# Fitting a helical minibinder to a cyanobacterial response regulator

The site on this response regulator from Cyanobacteriota, possibly one domain of a larger protein, posed a mixed chemical problem. Exposed isoleucines, leucines and prolines lay among acidic side chains, so a binder had to cover a greasy surface while accommodating charges that prefer water. All structures and binding outcomes here are computed predictions, with no measurements behind them.

Target sequence: MTANRILLIHKEPNIREIIQACLTDLGGWNVRSVSSSLEGLRQASLDRPDAIILEFCLNEIDGLLFVKHLKKQPETEKIPVVLLALRSKWVDFQHIWFQRYQLQVVILNPIDPVMLTVQIANVLGWKINSEIDRKDDLYC

Starting binder: MKKESKKSFEIFKNFFKKLAKYFLKKGKPKKVLKYIEIFGGDSEFKEFFKEIKKIAKEYLKKN

Predicted starting complex, target first:
Amino acid sequence: MTANRILLIHKEPNIREIIQACLTDLGGWNVRSVSSSLEGLRQASLDRPDAIILEFCLNEIDGLLFVKHLKKQPETEKIPVVLLALRSKWVDFQHIWFQRYQLQVVILNPIDPVMLTVQIANVLGWKINSEIDRKDDLYC
Amino acid sequence: MKKESKKSFEIFKNFFKKLAKYFLKKGKPKKVLKYIEIFGGDSEFKEFFKEIKKIAKEYLKKN
Repeated sequence: MTANRILLIHKEPNIREIIQACLTDLGGWNVRSVSSSLEGLRQASLDRPDAIILEFCLNEIDGLLFVKHLKKQPETEKIPVVLLALRSKWVDFQHIWFQRYQLQVVILNPIDPVMLTVQIANVLGWKINSEIDRKDDLYC
Repeated sequence: MKKESKKSFEIFKNFFKKLAKYFLKKGKPKKVLKYIEIFGGDSEFKEFFKEIKKIAKEYLKKN
């Protein structure tokens, strides 16, 4: 049984890299990351990941176009997409495009590494690594 | 764009602190030091990492 494969799309390099490290080290997943939705679409077609994690960005419509194109292609249309959203941006920028595609959302701020990993696994229906110490992380 | 950069720095710092705390509680301070090496090239985080690096090194001495 091989590790689940994630394609992470996030424009901010430090956040992209720390999330990738978190999901790799805590989730035990195979994570690859790119900085743009255009490269993400190309990689999704080539690699066919088990899931895509997409940064929701208020000033960027490319994410919406990415989801639209992904859902139109037979080889990628069934790949689940999870949005990472800032609380403030999600509240201010909830419109018909995201509702139309029924995307799952994980609120990045205020979230910690264990909660992020658990929430992603739950949204995707994946098993959680038993080594995660849930007792200490529930004090948030 | 500066507004997004400031929020991104704060998100990174808070996330990193919690990730470091997790590994320190697991008795893995060397993992925290390795993360600091990976992320430590950015001068804007230098003071932030200095304090965390000090804490991780103290954990090495105790364990």

The 63-residue binder laid its first helix across target I15, I18, L26 and P113, while its second reached target E17 and D25. Each candidate was made from the baseline, the best design so far, and compared with it. Residues belong to the binder unless marked as the target's.

## E4W, K7Y and Y35W

Loop residue E4 formed a salt bridge with target K11, Y35 hydrogen-bonded to target D25, and K7 had no stable partner. The candidate was far inferior by the score. W4 met target N14 and W35 kept the hydrogen bond, but the salt bridge disappeared and I11 left target I15. The larger rings may have disturbed the seating of helix 1.

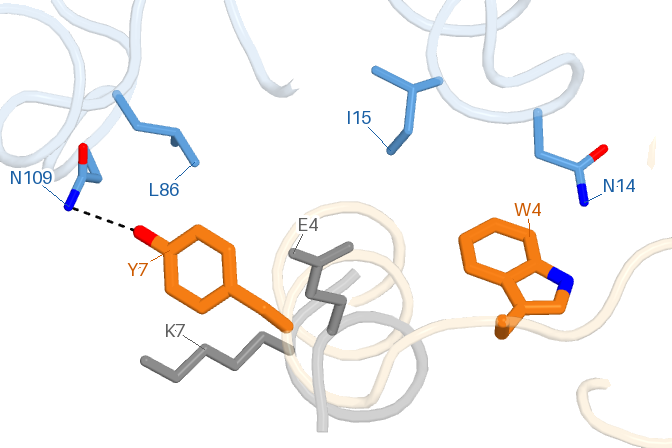
E4W and K7Y near target N14, I15 and L86, with the old binder overlaid on the new pose (old side chains gray, new orange, target blue). Each close-up shows one of several predicted models, with close polar atoms joined by dashes; the description keeps to bonds found in a majority of the models.

## F12H, L19K and K25R

In helix 1, F12 covered target N14 and I18, L19 lay against target I18, L26 and P113, and K25 grazed target D136. Predicted binding was much weaker. No reliable pose emerged, plausibly because histidine and lysine are costly to bury against hydrocarbon.

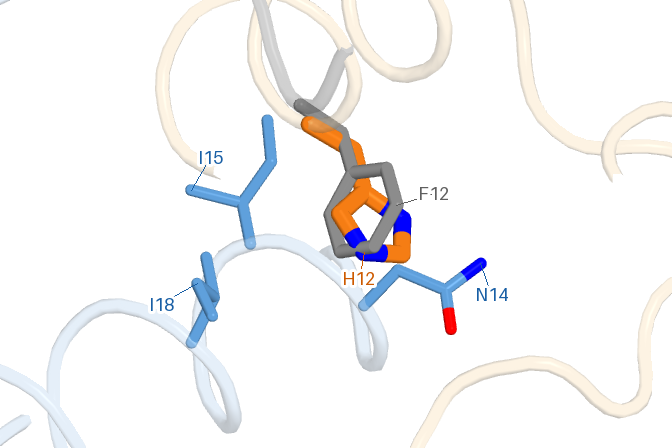
F12H, overlaid on the earlier pose, beside target N14, I15 and I18.

## E4M, S8E, K18R and D42N

E4 paired with target K11 but sat near the like charge of target E12. S8 touched target E12 and I15, K18 rested on target D112 and P113, and D42 brushed target N14. The predicted effect was positive, and this candidate became the baseline.

M4 spread over target E12, N14 and I15, R18 formed a salt bridge with target D112, and F16 reached target I18. The added packing and pairing may have outweighed placing E8 near the acidic target E12, although no mutation was isolated.

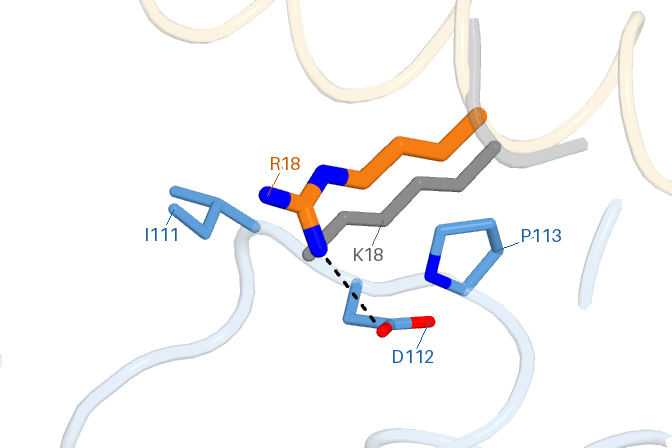
K18R beside target I111, D112 and P113.

## F12L, Y22L, Y35F and F45I

F12 covered target N14, I15 and I18, while Y22 contacted target L26, V114 and the E131 backbone. Y35 hydrogen-bonded to target D25, and F45 in helix 3 touched target N14. By the score, the result was far inferior. The binder could not be placed with confidence, perhaps because too much aromatic surface and hydrogen bonding went at once.

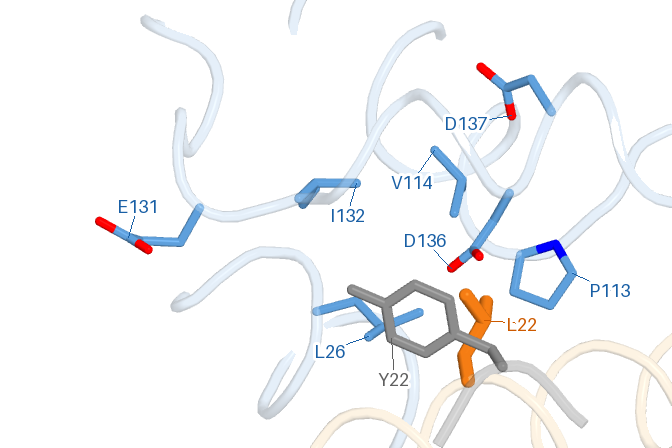
Y22L near target L26, V114 and E131.

## E8Q, I11T and K26N

E8 lay against target E12 and I15, I11 also touched target I15, and K26 had no lasting contact. This candidate was predicted to bind more weakly. Q8 and T11 kept the same partners, so the contacts offered little explanation, though threonine may have covered target I15 less well.

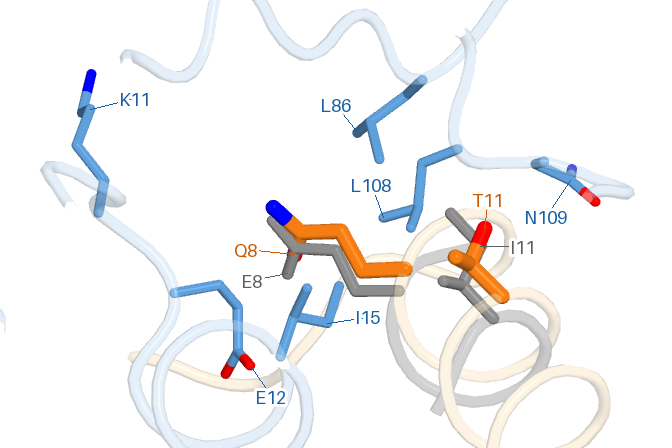
E8Q and I11T near target E12, I15 and L86.

## I11V, F16E, Y22R and F45A

I11 touched target I15, F16 target I18, Y22 target L26 and V114, and F45 target N14. The predicted effect was strongly negative. No dependable pose was found. Two new charges facing hydrophobic residues, along with two shortened side chains, probably undermined the packing.

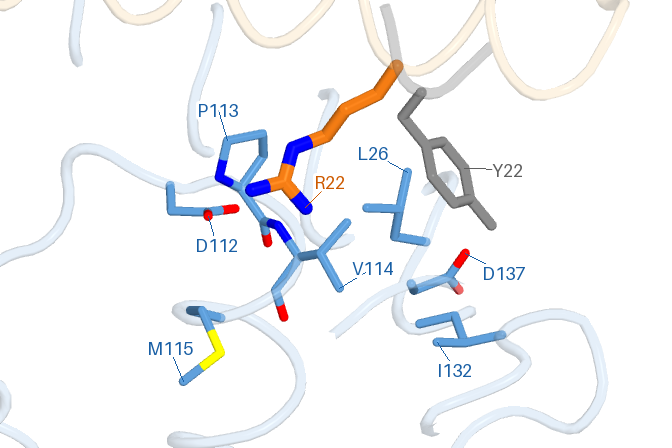
Y22R, overlaid on the earlier pose, near target L26, P113 and V114.

## E8P, F12L and F39W

E8 and F12 shared target I15, while F39 in helix 2 covered target N14, E17 and I18. The candidate scored far below the baseline, and its placement was uncertain. Proline could have distorted helix 1, and resizing both phenylalanines could have spoiled the fit around target I18.

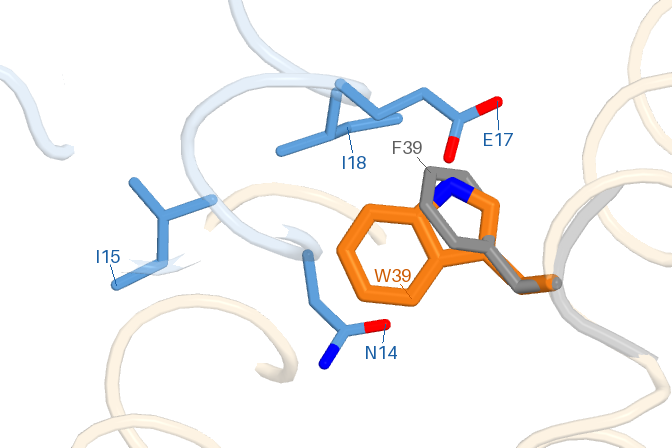
F39W, overlaid on the earlier pose, beside target N14, E17 and I18.

## F12W, L19M and K31I

F12 and L19 both leaned on target I18, and K31 in helix 2 formed a salt bridge with target D25. Much weaker binding was predicted, with no trustworthy pose. Isoleucine could not preserve that charge pair, and tryptophan may have crowded position 12.

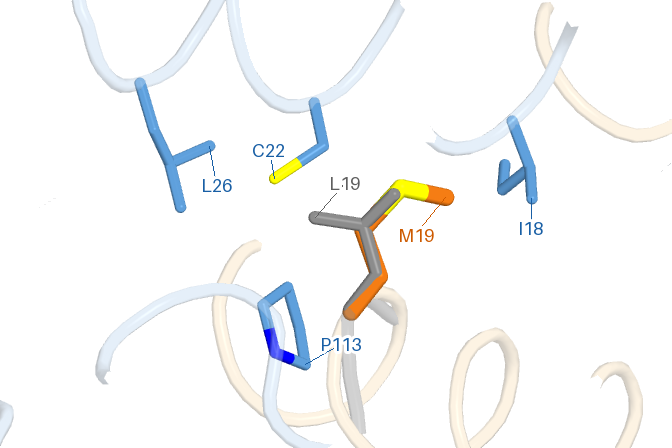
L19M, overlaid on the earlier pose, among target I18, C22, L26 and P113.

## F15W, R18K and F45V

F15 nestled among target residues including I18, I19, C22, P113 and L116. R18 paired with target D112, and F45 touched target N14. This combination was far inferior by the score. Its pose remained unresolved, leaving tryptophan's bulk at the enclosed position 15 as only one possible cause.

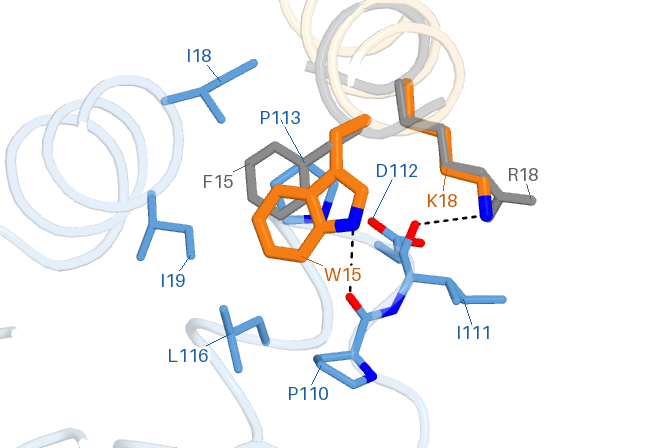
F15W and R18K near target I18, D112, P113 and L116.

## K2P, K3P and N14D

Loop residues K2 and K3 had no stable partners, and the binder's N14 only grazed target I111. The predicted effect was neutral, and the baseline stayed. Both prolines remained off the target, and D14 still made only glancing contact. R18 lost its salt bridge to target D112, suggesting that this pair was dispensable.

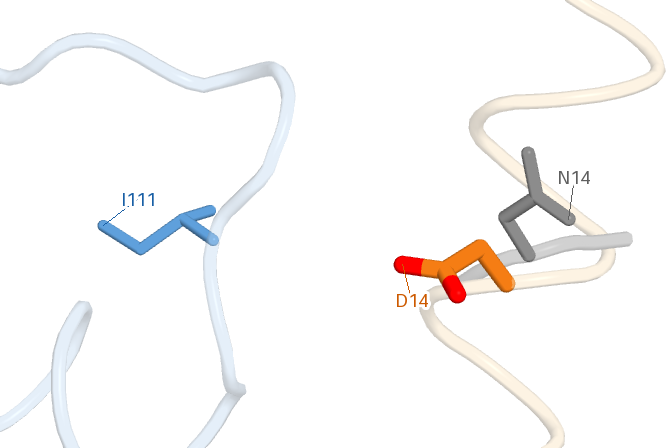
Binder mutation N14D beside target I111.

## E8M, F12Y, Y22E and K25R

E8 touched target E12 and I15, F12 covered target N14, I15 and I18, Y22 lay on target L26 and V114, and K25 skimmed target D136. Binding was predicted to weaken greatly. The pose shifted, taking M8 to target L86 and Y12 to target I15, L86 and L108. E22 lost the hydrogen bond to the target E131 backbone. The added hydroxyl at 12 and charge at 22 may have suited their greasy surroundings poorly.

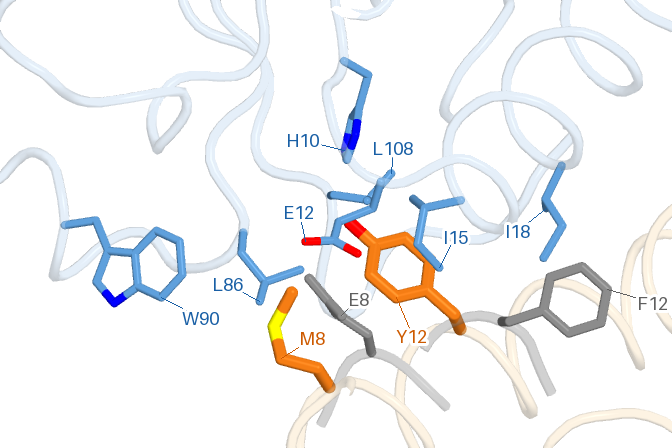
F12Y and E8M near target I15, I18, L86 and L108.

## Y35K, I38F and F39L

Along helix 2, Y35 contacted target A21 and D25, I38 touched target E17, and F39 spanned target N14, E17 and I18. The predicted effect was large and negative. K35 gained a salt bridge with target E17, but F38 and L39 reached only that same residue, and helix 1 lost contacts with target I15 and I18. The charge pair apparently could not repay the lost packing.

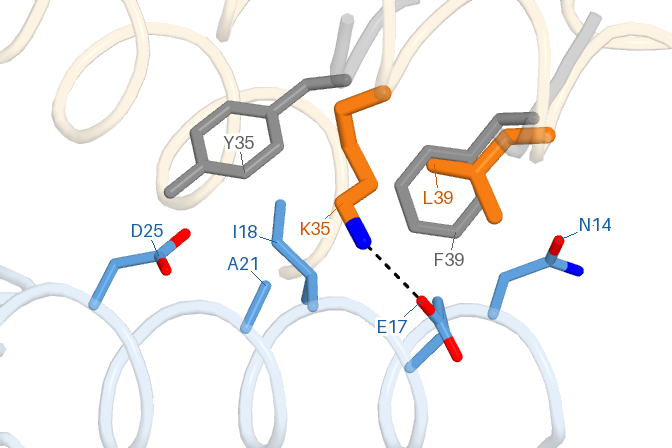
F39L and Y35K near target E17, I18, A21 and D25.

## K2I, R18W, F39Y and F45Y

K2 was free of the target, R18 rested on target D112 and P113, and F39 and F45 shared target N14. The candidate proved far inferior by the score. It adopted a different pose, with W18 on target A21, C22, D25 and L26, Y39 on target I18 alone, and Y45 disengaged. Tryptophan may have favored another patch at the expense of the original fit.

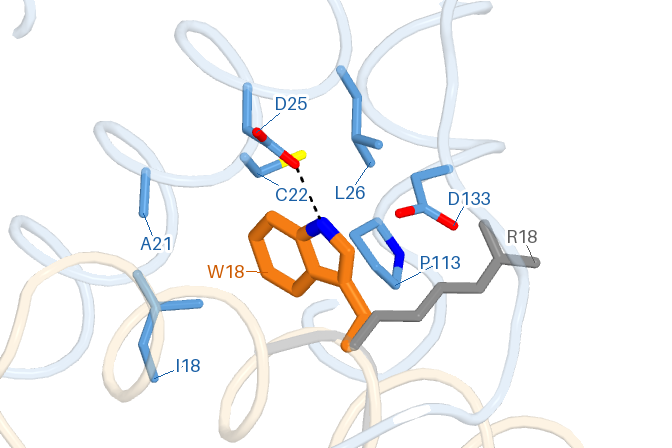
R18W near target A21, C22, D25 and L26, with the old binder overlaid on the new pose.

## E8L, I38V and F39W

E8 contacted target E12 and I15, I38 met target E17, and F39 covered target N14, E17 and I18. Predicted binding fell sharply. W39 kept those partners and added a hydrogen bond to target E17, while L8 lost target I15 and V38 made no lasting contact. These modest changes did not explain the size of the drop.

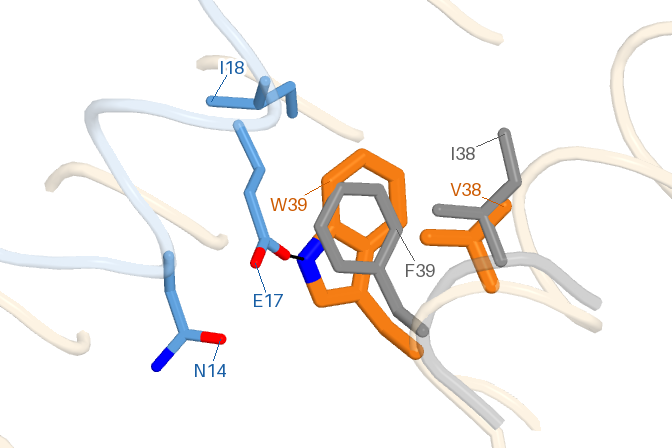
F39W and I38V beside target N14, E17 and I18.

## E8Y, F15L, Y22V and F23L

E8 lay on target E12 and I15, F15 filled the space between target I18 and L116, and Y22 and F23 shared target L26. The score was essentially unchanged, so the baseline was retained. L15 reached only target I18 and P113, V22 kept target L26, and L23 moved to target D25. Y8 extended to target H10 and L86, possibly offsetting the smaller side chains.

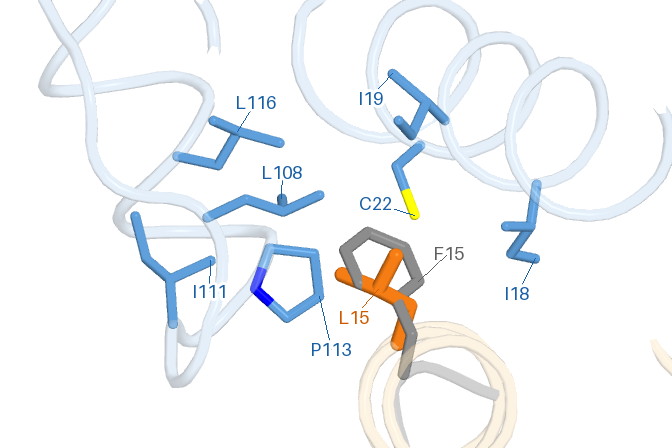
F15L among target I18, C22, P113 and L116.

## M4K, E8S, N42D and K57E

M4 covered target E12, N14 and I15, E8 touched target E12 and I15, N42 brushed target N14, and K57 had no partner. This candidate was inferior by the score. K4 only grazed target E12 despite their opposite charges, and S8 lost target I15. Reduced packing near the start of helix 1 was a likely cause.

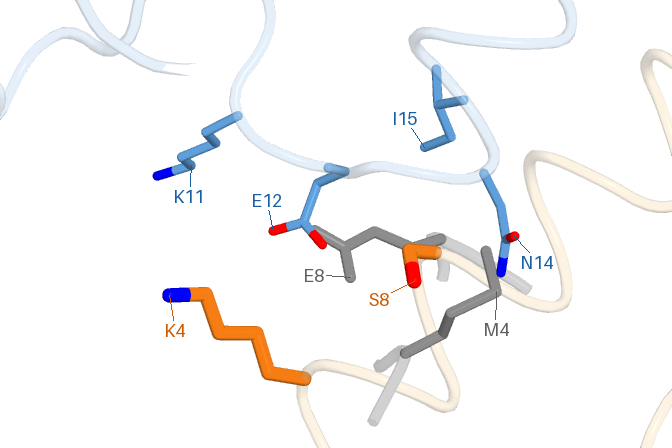
E8S and M4K near target K11, E12, N14 and I15.

## N14E, K17R and I38K

The binder's N14 skimmed target I111, K17 had no stable contact, and I38 rested on target E17. The candidate was predicted to bind more tightly, and all three mutations entered the baseline.

E14 formed a salt bridge with target R87, lay against target I111 and hydrogen-bonded to its backbone. I11 also gained both partners, whereas R17 stayed free and K38 scarcely reached target E17. The contacts pointed to E14, though it was not tested alone. Its extra methylene may have supplied reach that the earlier aspartate lacked.

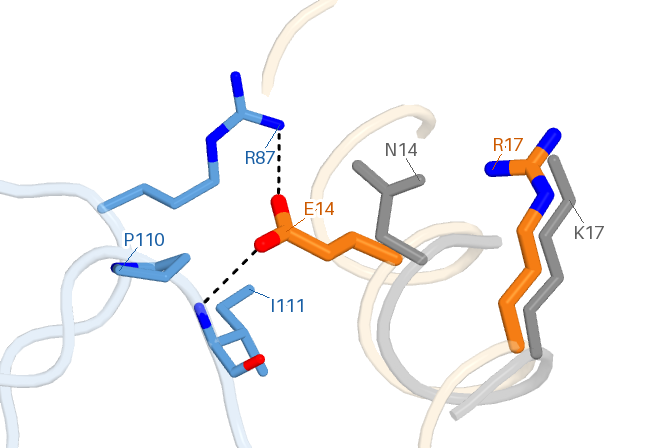
Binder mutations N14E and K17R near target R87, P110 and I111.

## E8S, E14S, F15L and F39L

E8 touched target E12 and I15, E14 held target R87 and I111, and F15 and F39 packed broadly around target I18. The predicted effect was strongly negative. S14 lost both partners, S8 made only glancing contact, and both leucines covered less surface. Shrinking all four side chains probably left nothing to compensate.

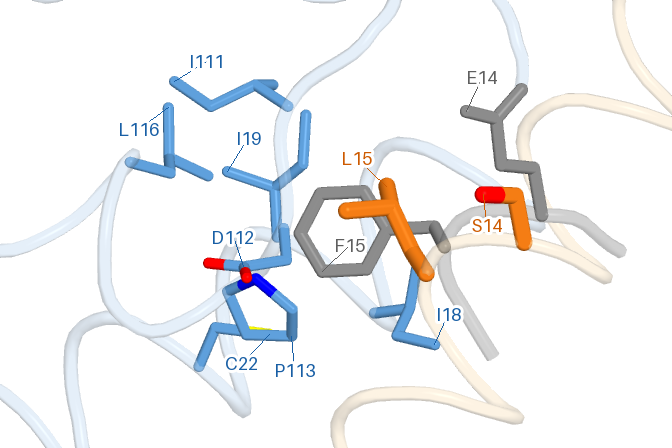
F15L and E14S near target I18, I111, P113 and L116.

## The resulting design: E4M, S8E, N14E, K17R, K18R, I38K and D42N

The best design combined the third and seventeenth candidates' mutations. It was far superior to the start by the score, and its interface was predicted with confidence.

Final sequence: MKKMSKKEFEIFKEFFRRLAKYFLKKGKPKKVLKYIEKFGGNSEFKEFFKEIKKIAKEYLKKN

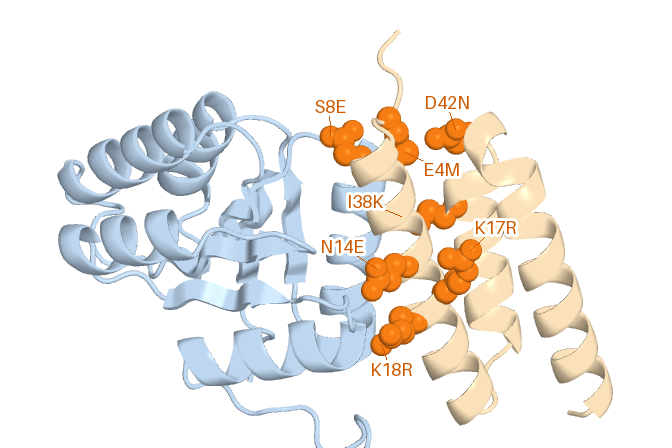
The whole final complex, with the target pale blue, the binder pale orange and side chains that differ from the start as orange spheres.

## What the predictions favored

The predictions favored a hydrophobic face on helix 1, with I11, F12, F15, F16, L19, Y22 and F23 covering the target from I15 and I18 to L26, P113 and V114. F39 and F45 added packing around target N14. Phenylalanine was the safest choice at 12, 39 and 45, since every replacement came in a much poorer candidate, though always alongside other mutations. Smaller hydrophobic residues at 15, 22 and 23 were tolerated once, together with Y8.

At the rim, the favored design had methionine at 4 for packing, glutamate at 14 to reach target R87 and the I111 backbone, and K31 and Y35 to engage target D25. R18 lay on target P113, but its salt bridge was absent from the final model and appeared optional.

The predictions argued against charges on the hydrophobic face, proline within helix 1, tryptophan at the interface positions tried, and giving up broad packing for a single new polar contact.